The target was pantoate kinase from Methanobrevibacter.

Target sequence: MKVSIFVPSNITGFFSIKEDENPLKKGSCGAGVLIDSGVKTIIQTLKKGDDENHQIQIRINGKKDPKNELITLKTIEILKPHIIKNSGKFELKDDLLINHEINVPVGSGFGTSASCSFGTAIGLSKIFNLNLSNNQAGQIAHLTEVELGSGLGDVLSQTSKGIMIRTSPGAPGIGKTNIIRDKNNFSDVLILTKTFGEIDTSSIIEDPKMKKNINKFGLIMQERIINNPTIENFMDCSYEFAKKTGLMNKELLKIVNELKKCTIGASMAMLGNTVFAIANKEDLGKIQKSDNLKAIDFKISKIYNDNIKID

Starting minibinder sequence: MKEFLESLKGLAPFEAVFAMEFYIETDSPDSKELYKEALKVLSGRSKKERKFIKKQIEEALKES

This is the structural model for those sequences.
Amino acid sequence: MKVSIFVPSNITGFFSIKEDENPLKKGSCGAGVLIDSGVKTIIQTLKKGDDENHQIQIRINGKKDPKNELITLKTIEILKPHIIKNSGKFELKDDLLINHEINVPVGSGFGTSASCSFGTAIGLSKIFNLNLSNNQAGQIAHLTEVELGSGLGDVLSQTSKGIMIRTSPGAPGIGKTNIIRDKNNFSDVLILTKTFGEIDTSSIIEDPKMKKNINKFGLIMQERIINNPTIENFMDCSYEFAKKTGLMNKELLKIVNELKKCTIGASMAMLGNTVFAIANKEDLGKIQKSDNLKAIDFKISKIYNDNIKID
Amino acid sequence: MKEFLESLKGLAPFEAVFAMEFYIETDSPDSKELYKEALKVLSGRSKKERKFIKKQIEEALKES
Repeated sequence: MKVSIFVPSNITGFFSIKEDENPLKKGSCGAGVLIDSGVKTIIQTLKKGDDENHQIQIRINGKKDPKNELITLKTIEILKPHIIKNSGKFELKDDLLINHEINVPVGSGFGTSASCSFGTAIGLSKIFNLNLSNNQAGQIAHLTEVELGSGLGDVLSQTSKGIMIRTSPGAPGIGKTNIIRDKNNFSDVLILTKTFGEIDTSSIIEDPKMKKNINKFGLIMQERIINNPTIENFMDCSYEFAKKTGLMNKELLKIVNELKKCTIGASMAMLGNTVFAIANKEDLGKIQKSDNLKAIDFKISKIYNDNIKID
Repeated sequence: MKEFLESLKGLAPFEAVFAMEFYIETDSPDSKELYKEALKVLSGRSKKERKFIKKQIEEALKES
């Protein structure tokens, strides 16, 4: 038995934090973009000999990675009572291998922890015949993210499409999104990304002054995007948010300003040491000719304008 | 039911609530017994946690 779940990366351009004592209502408002790079979670049975002691094995790109396995382990813990309710007990007939194929940098503003948790919840629901809806599986992933402090808006965004505005915070089924309309369903544009290392996002979010600025400017940008819901304005709002909050460091700002000269727009992925730009296909030639950008090896992705894929 | 309740002991309070609400929402014929037995299993938790879990489960049972 084998199941494969693709959950796209979410890149948040701007946000405001919404606290709540109910973790399912906790989250963020803001806006983001889904890309066709992300996490494929593959869950398969491993036939074992006559040994009855079966276990779940977790791999990141085929290898053990204890640090990055924690989100998946917690997802399994939260899901276990649901399996027991459905089957009477938690029992494995064979070993399970959960392999996350990740083709974006972890901890870099792509929401990979959310993608791993969401894919695990959907995939194990299929393996154990739980019949969870995507919203129910998403609520498990959201609870996992809240407990581990990994993010507040990625799972909700991953239930949406394209470029979306998170208009109400919370888990799938509670929070709300509006999709920015595009005449060609984003087929004419590309996403460029480059990651320059890791940053410690938890210390940034826990700073009361920074939290106040994030919420102030996040709300302003949300009002602006609602009044003019275009690709261009999403990028302009993202850039202004990153500048006014002070989250974007000088090295990122230099690259973002060069990208803005030859793309629809550019900004920082929240929260990661990552630049992202939305470009017309014709803009790629301009980037390759730029003395300031041509040496940078940007990853090119498409905007993901589709549902989570289950194979 | 007994193995289900045992599986809640290591979870955060709202994770336990979420699992119990799922149990109730799937139209289990023993949902009222779940509440009664959950009070026994919760005896090992703090007073604050017990109060929170009890309130949430009582609200869920009003819908059934």

All structures and binding outcomes described here were computed, and none was measured in an experiment.

The first mutant, L to V at position 11 of the binder, was predicted to leave the stability of the complex essentially unchanged. The loop leucine had rested against target E77, whereas valine only grazed target P81. Contacts shifted elsewhere too, including a new salt bridge from binder K55 to target E21, without net benefit. The starting design remained the parent, the best design so far and the basis for the next mutant.

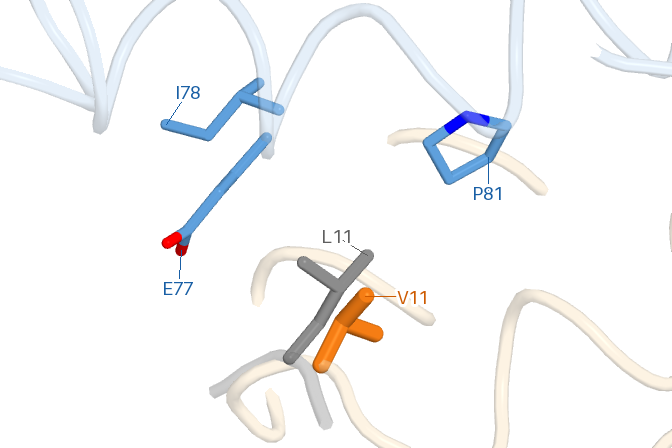
L to V at position 11 near target E77, I78 and P81, with the old side chain gray, the new one orange and target residues blue. Throughout, dashed lines are the polar contacts of just the one model drawn; the text follows the consensus of the predictions, so the two can differ.

Substituting A to F at position 19 was predicted to destabilize the complex severely. This alanine in helix 2 had sat against target P81, and the mutant could not be placed reliably on the target. A phenyl ring probably needed more room than the site offered.

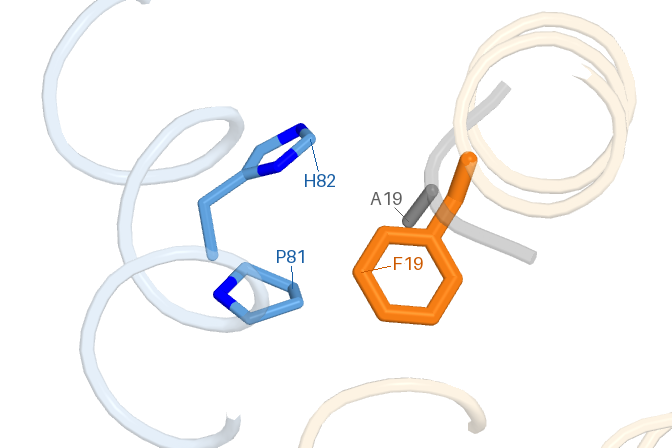
A to F at position 19, beside target P81 and H82.

A to D at position 19 was also predicted to be strongly destabilizing, and gave no dependable binding geometry. Aspartate would have pressed a charge against the nonpolar ring of target P81. Together, the two mutants suggested that this position needed a side chain both small and uncharged.

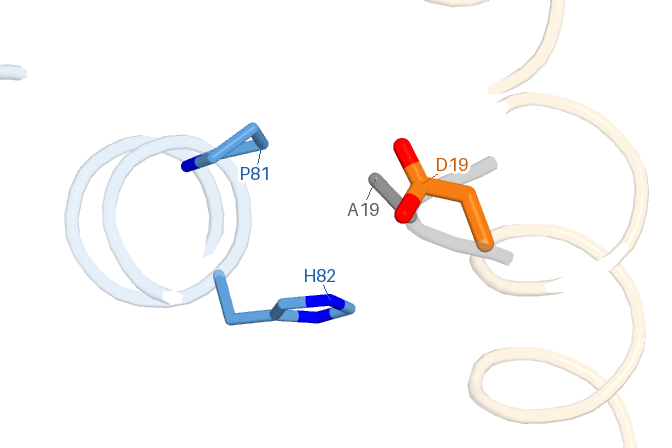
A to D at position 19, beside target P81 and H82.

A double mutant, F to I at position 14 and E to F at position 15, was predicted to destabilize the complex greatly. In helix 2 of the parent, F14 lay against target N22, P23, L24 and L143, while E15 touched target I78 and formed a salt bridge with target K74. The mutant lacked both the original ring and the charge and had no well-defined bound position, but the cost of each substitution could not be separated.

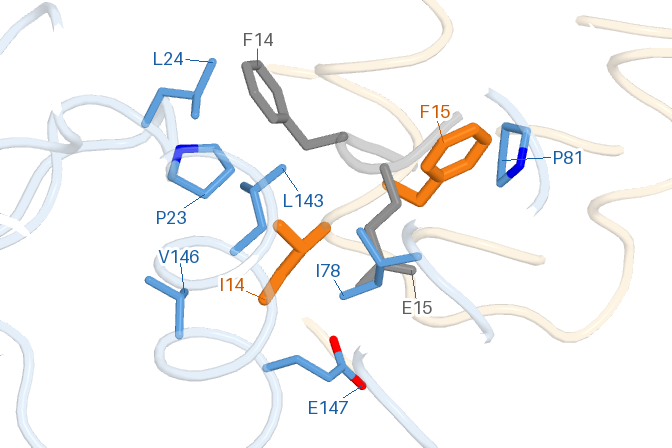
F to I at position 14 and E to F at position 15, among target P23, L24, I78, L143 and E147.

Combining F to T at position 22 with S to Y at position 28 was predicted to destabilize the complex. Binder F22, in helix 2, had contacted target H82 and L132, and the smaller threonine reached only H82. In the following loop, tyrosine lost the serine's faint contact with target K85. Reduced nonpolar burial was a plausible cause, though neither substitution was tested alone.

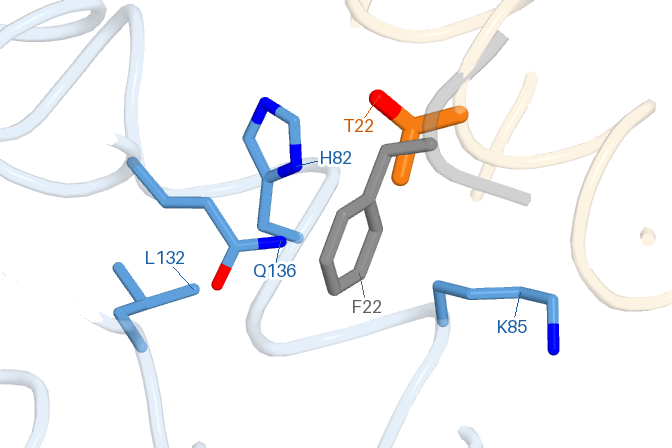
F to T at position 22, with target H82, K85, L132 and Q136.

F to I at position 22, paired with Y to F at position 23, was likewise predicted to be destabilizing. The parent's neighboring rings had covered target H82, L132 and K85. With no trustworthy placement for the mutant, it was unclear whether the altered shape at 22 or the missing hydroxyl at 23 mattered more.

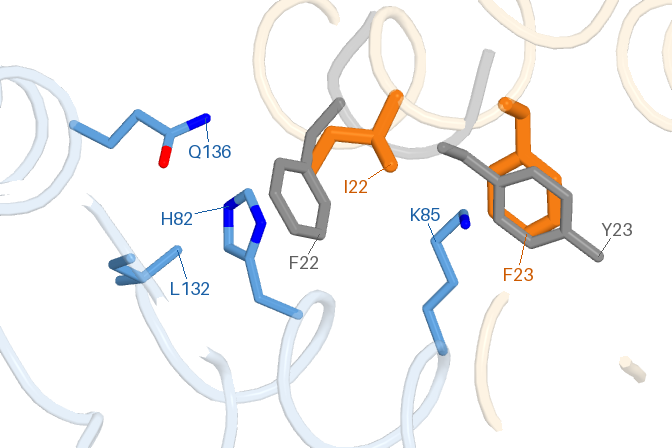
F to I at position 22 and Y to F at position 23, with target H82, K85, L132 and Q136.

For E to N at position 3 together with Y to R at position 23, the prediction was a large destabilization. Binder E3, in helix 1, had leaned on target K89, and Y23 on target K85. No clear bound arrangement emerged. Removing an acid and adding a base near these lysines may have made the electrostatics unfavorable.

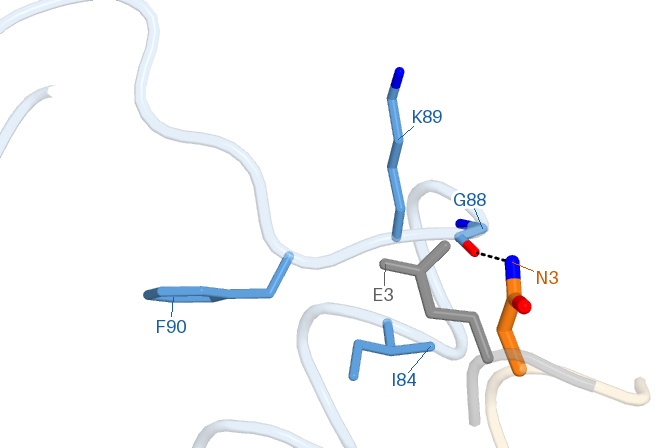
E to N at position 3, near target I84, G88, K89 and F90.

The mutant carrying E to R at position 21 and F to Y at position 52 was predicted to stabilize the complex, and it became the parent. Binder position 21 made no lasting target contact before or after. In helix 4, tyrosine formed a hydrogen bond to the backbone of target E21, something the phenylalanine side chain could not do. Binder K55 also gained a salt bridge to that glutamate and F22 reached target Q136, while L8 left target P81. The hydrogen bond offered the most direct explanation, but a contribution from arginine could not be excluded.

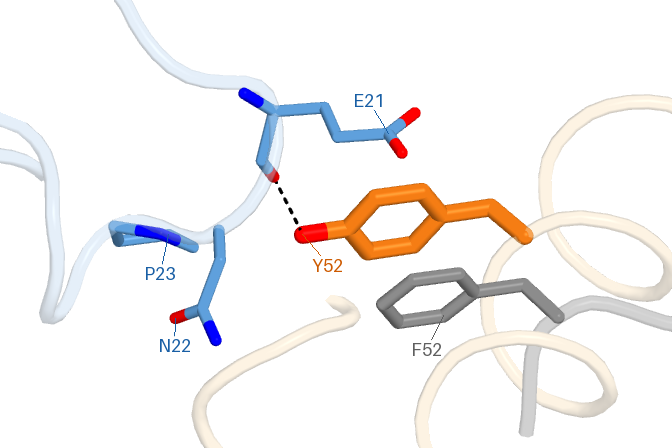
F to Y at position 52, beside target E21, N22 and P23.

On this parent, F to W at position 22 was predicted neither to stabilize nor to destabilize the complex appreciably, and was not kept. Tryptophan retained the contacts with target H82 and L132 but lost Q136. The larger ring apparently fitted without adding anything useful.

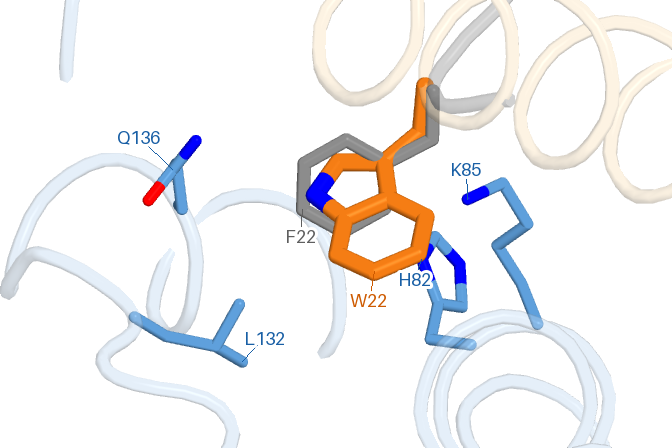
F to W at position 22, with target H82, K85, L132 and Q136.

Introducing F to V at position 4 along with F to R at position 18 was predicted to destabilize the complex sharply. Binder F4 had lain across target P81 and K85, and F18 had occupied a largely nonpolar patch formed by target L24, H82, Q139, I140 and L143. The mutant's placement was uncertain. Shrinking the first side chain or burying a charge with the second could each have been costly.

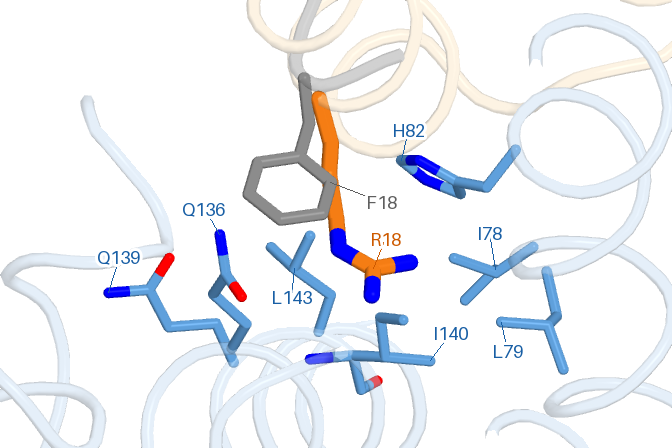
F to R at position 18, laid onto the parent's pose, among target I78, H82, Q139, I140 and L143.

The single substitution F to K at position 14 was predicted to destabilize the complex. Lysine kept target P23 and reached E147, but gave up N22, L24 and L143. Approaching an acidic residue seemed poor compensation for the ring's broad packing.

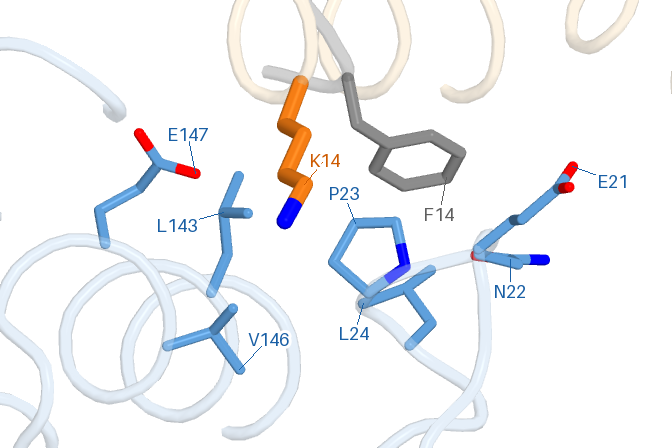
F to K at position 14, with target N22, P23, L24, L143 and E147.

With F to M at position 14, the complex was again predicted to be less stable. Methionine preserved the contacts with target P23, L24 and L143 but not N22, and binder Y52 and K55 lost their bonds to target E21. Hydrophobic character alone appeared insufficient here.

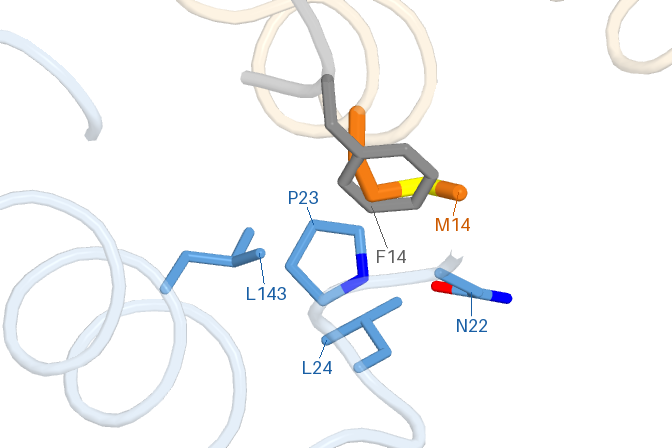
F to M at position 14, with target N22, P23, L24 and L143.

F to Q at position 14 was predicted to destabilize the complex as well. Glutamine touched target P23 and hydrogen-bonded to the backbone of target E21, but the ring's other contacts disappeared, as did the bonds from binder Y52 and K55. The series suggested that a flat aromatic face suited this target loop better than a flexible chain, whether charged, nonpolar or polar.

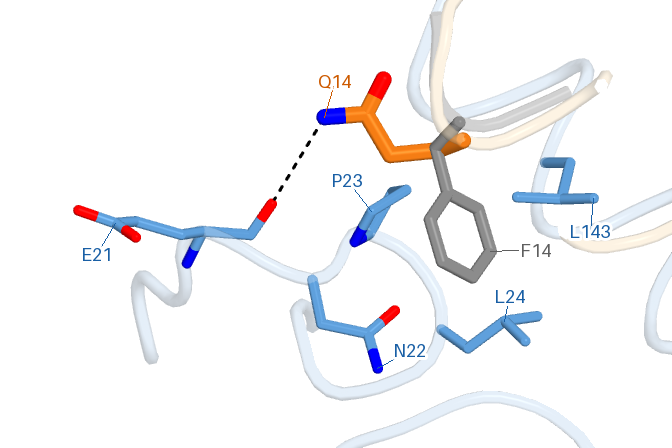
F to Q at position 14, with target E21, N22, P23, L24 and L143.

F to R at position 4 brought a large predicted destabilization. The helix 1 phenylalanine had covered target P81 and K85, and the mutant found no convincing position on the target. Arginine probably sacrificed nonpolar packing while bringing a positive charge close to the lysine.

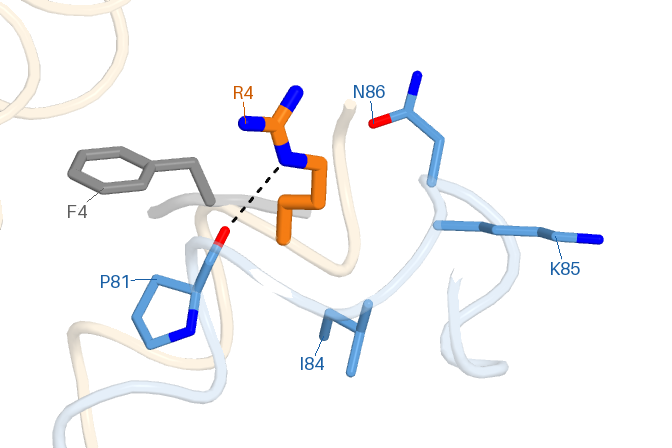
F to R at position 4, near target P81, I84, K85 and N86.

The substitution F to L at position 18 was predicted to stabilize the complex and was carried forward. Leucine contacted target I140 and L143, relinquishing L24, H82 and Q139. The narrower set of contacts did not explain the gain, though a smaller aliphatic group may have fitted the nonpolar patch with less strain.

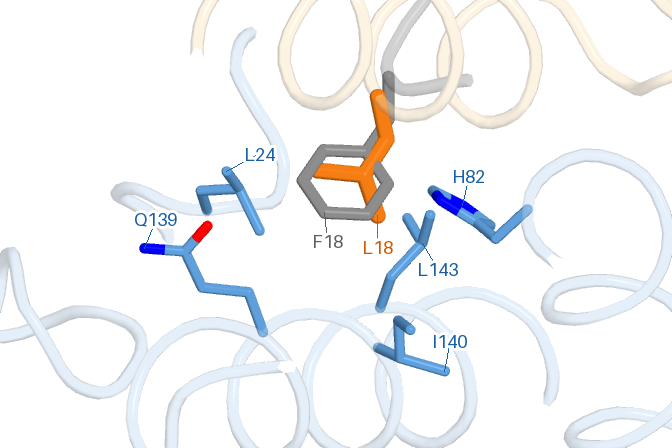
F to L at position 18, among target L24, H82, Q139, I140 and L143.

S to A at position 7 made no appreciable difference to predicted stability, so the parent kept its serine. That residue, in helix 1, had only brushed target P81 and I84. Alanine settled against P81, but binder F4 lost contact with target K85, and the effects may have cancelled.

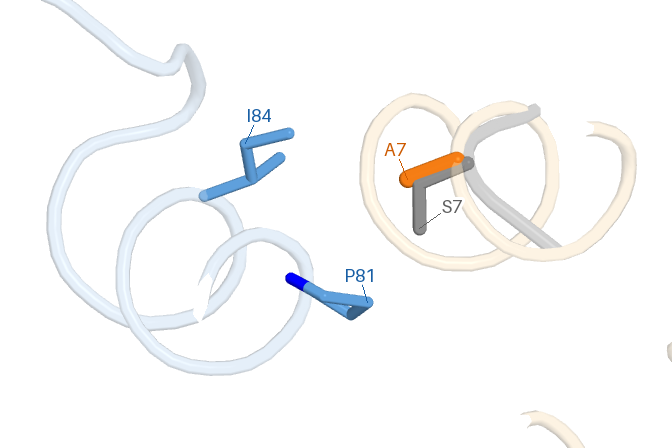
S to A at position 7, beside target P81 and I84.

Made alone, F to I at position 22 was predicted to stabilize the complex, and this mutant replaced the parent. Isoleucine retained target H82, Q136 and I140 and released L132. Elsewhere, binder E15 gained contact with target L143, L18 with target Q139, and D27 with target K85, as though the compact side chain let helix 2 sit closer. The same substitution had been part of a destabilizing pair with Y to F at position 23. Because the parent had since changed, either that partner or the different background could have accounted for the contrast.

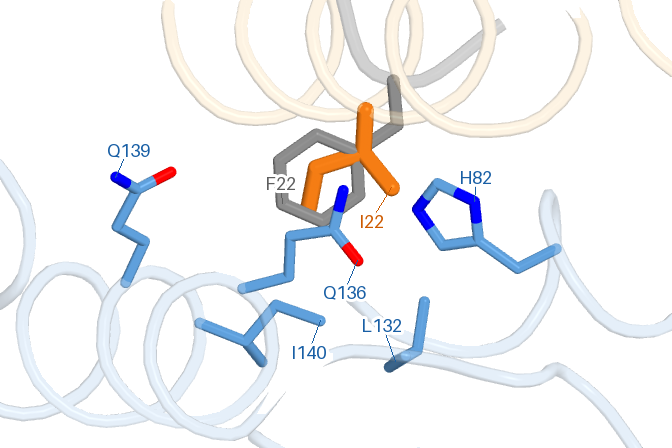
F to I at position 22, among target H82, L132, Q136, Q139 and I140.

This last mutant was the best design overall, predicted to form a far more stable complex than the starting binder, with a confidently modelled interface. It carried E to R at position 21, F to Y at position 52, F to L at position 18 and F to I at position 22.

Final sequence: MKEFLESLKGLAPFEAVLAMRIYIETDSPDSKELYKEALKVLSGRSKKERKYIKKQIEEALKES

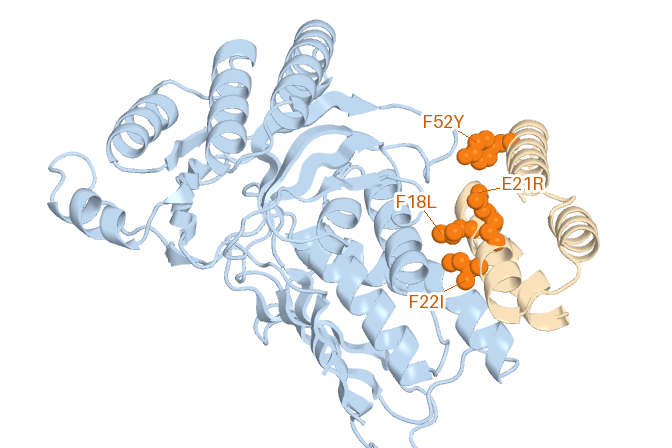
The whole final complex, with the target pale blue, the binder pale orange and side chains that differ from the start as orange spheres.

The predictions favored a binder whose second helix presented a closely fitted nonpolar face: an aromatic ring at 14 against target N22, P23, L24 and L143, leucine at 18 against target I140 and L143, and alanine at 19 against target P81. Alongside L18 and Y23, they preferred isoleucine at 22, near target H82 and Q136. From helix 1, phenylalanine at 4 covered target P81 and K85.

Around this core, the favored design had polar partners for the target's charged residues, although their individual contributions were not isolated. Binder E15 paired with target K74, D27 with target K85 and E63 with target K25, while Y52 and K55 engaged the backbone and side chain of target E21. The predictions disfavored bulk or an acidic group at 19, flexible replacements for the ring at 14, and arginine at 4. Arginine at 18 or 23 also looked unpromising, on evidence from double mutants only.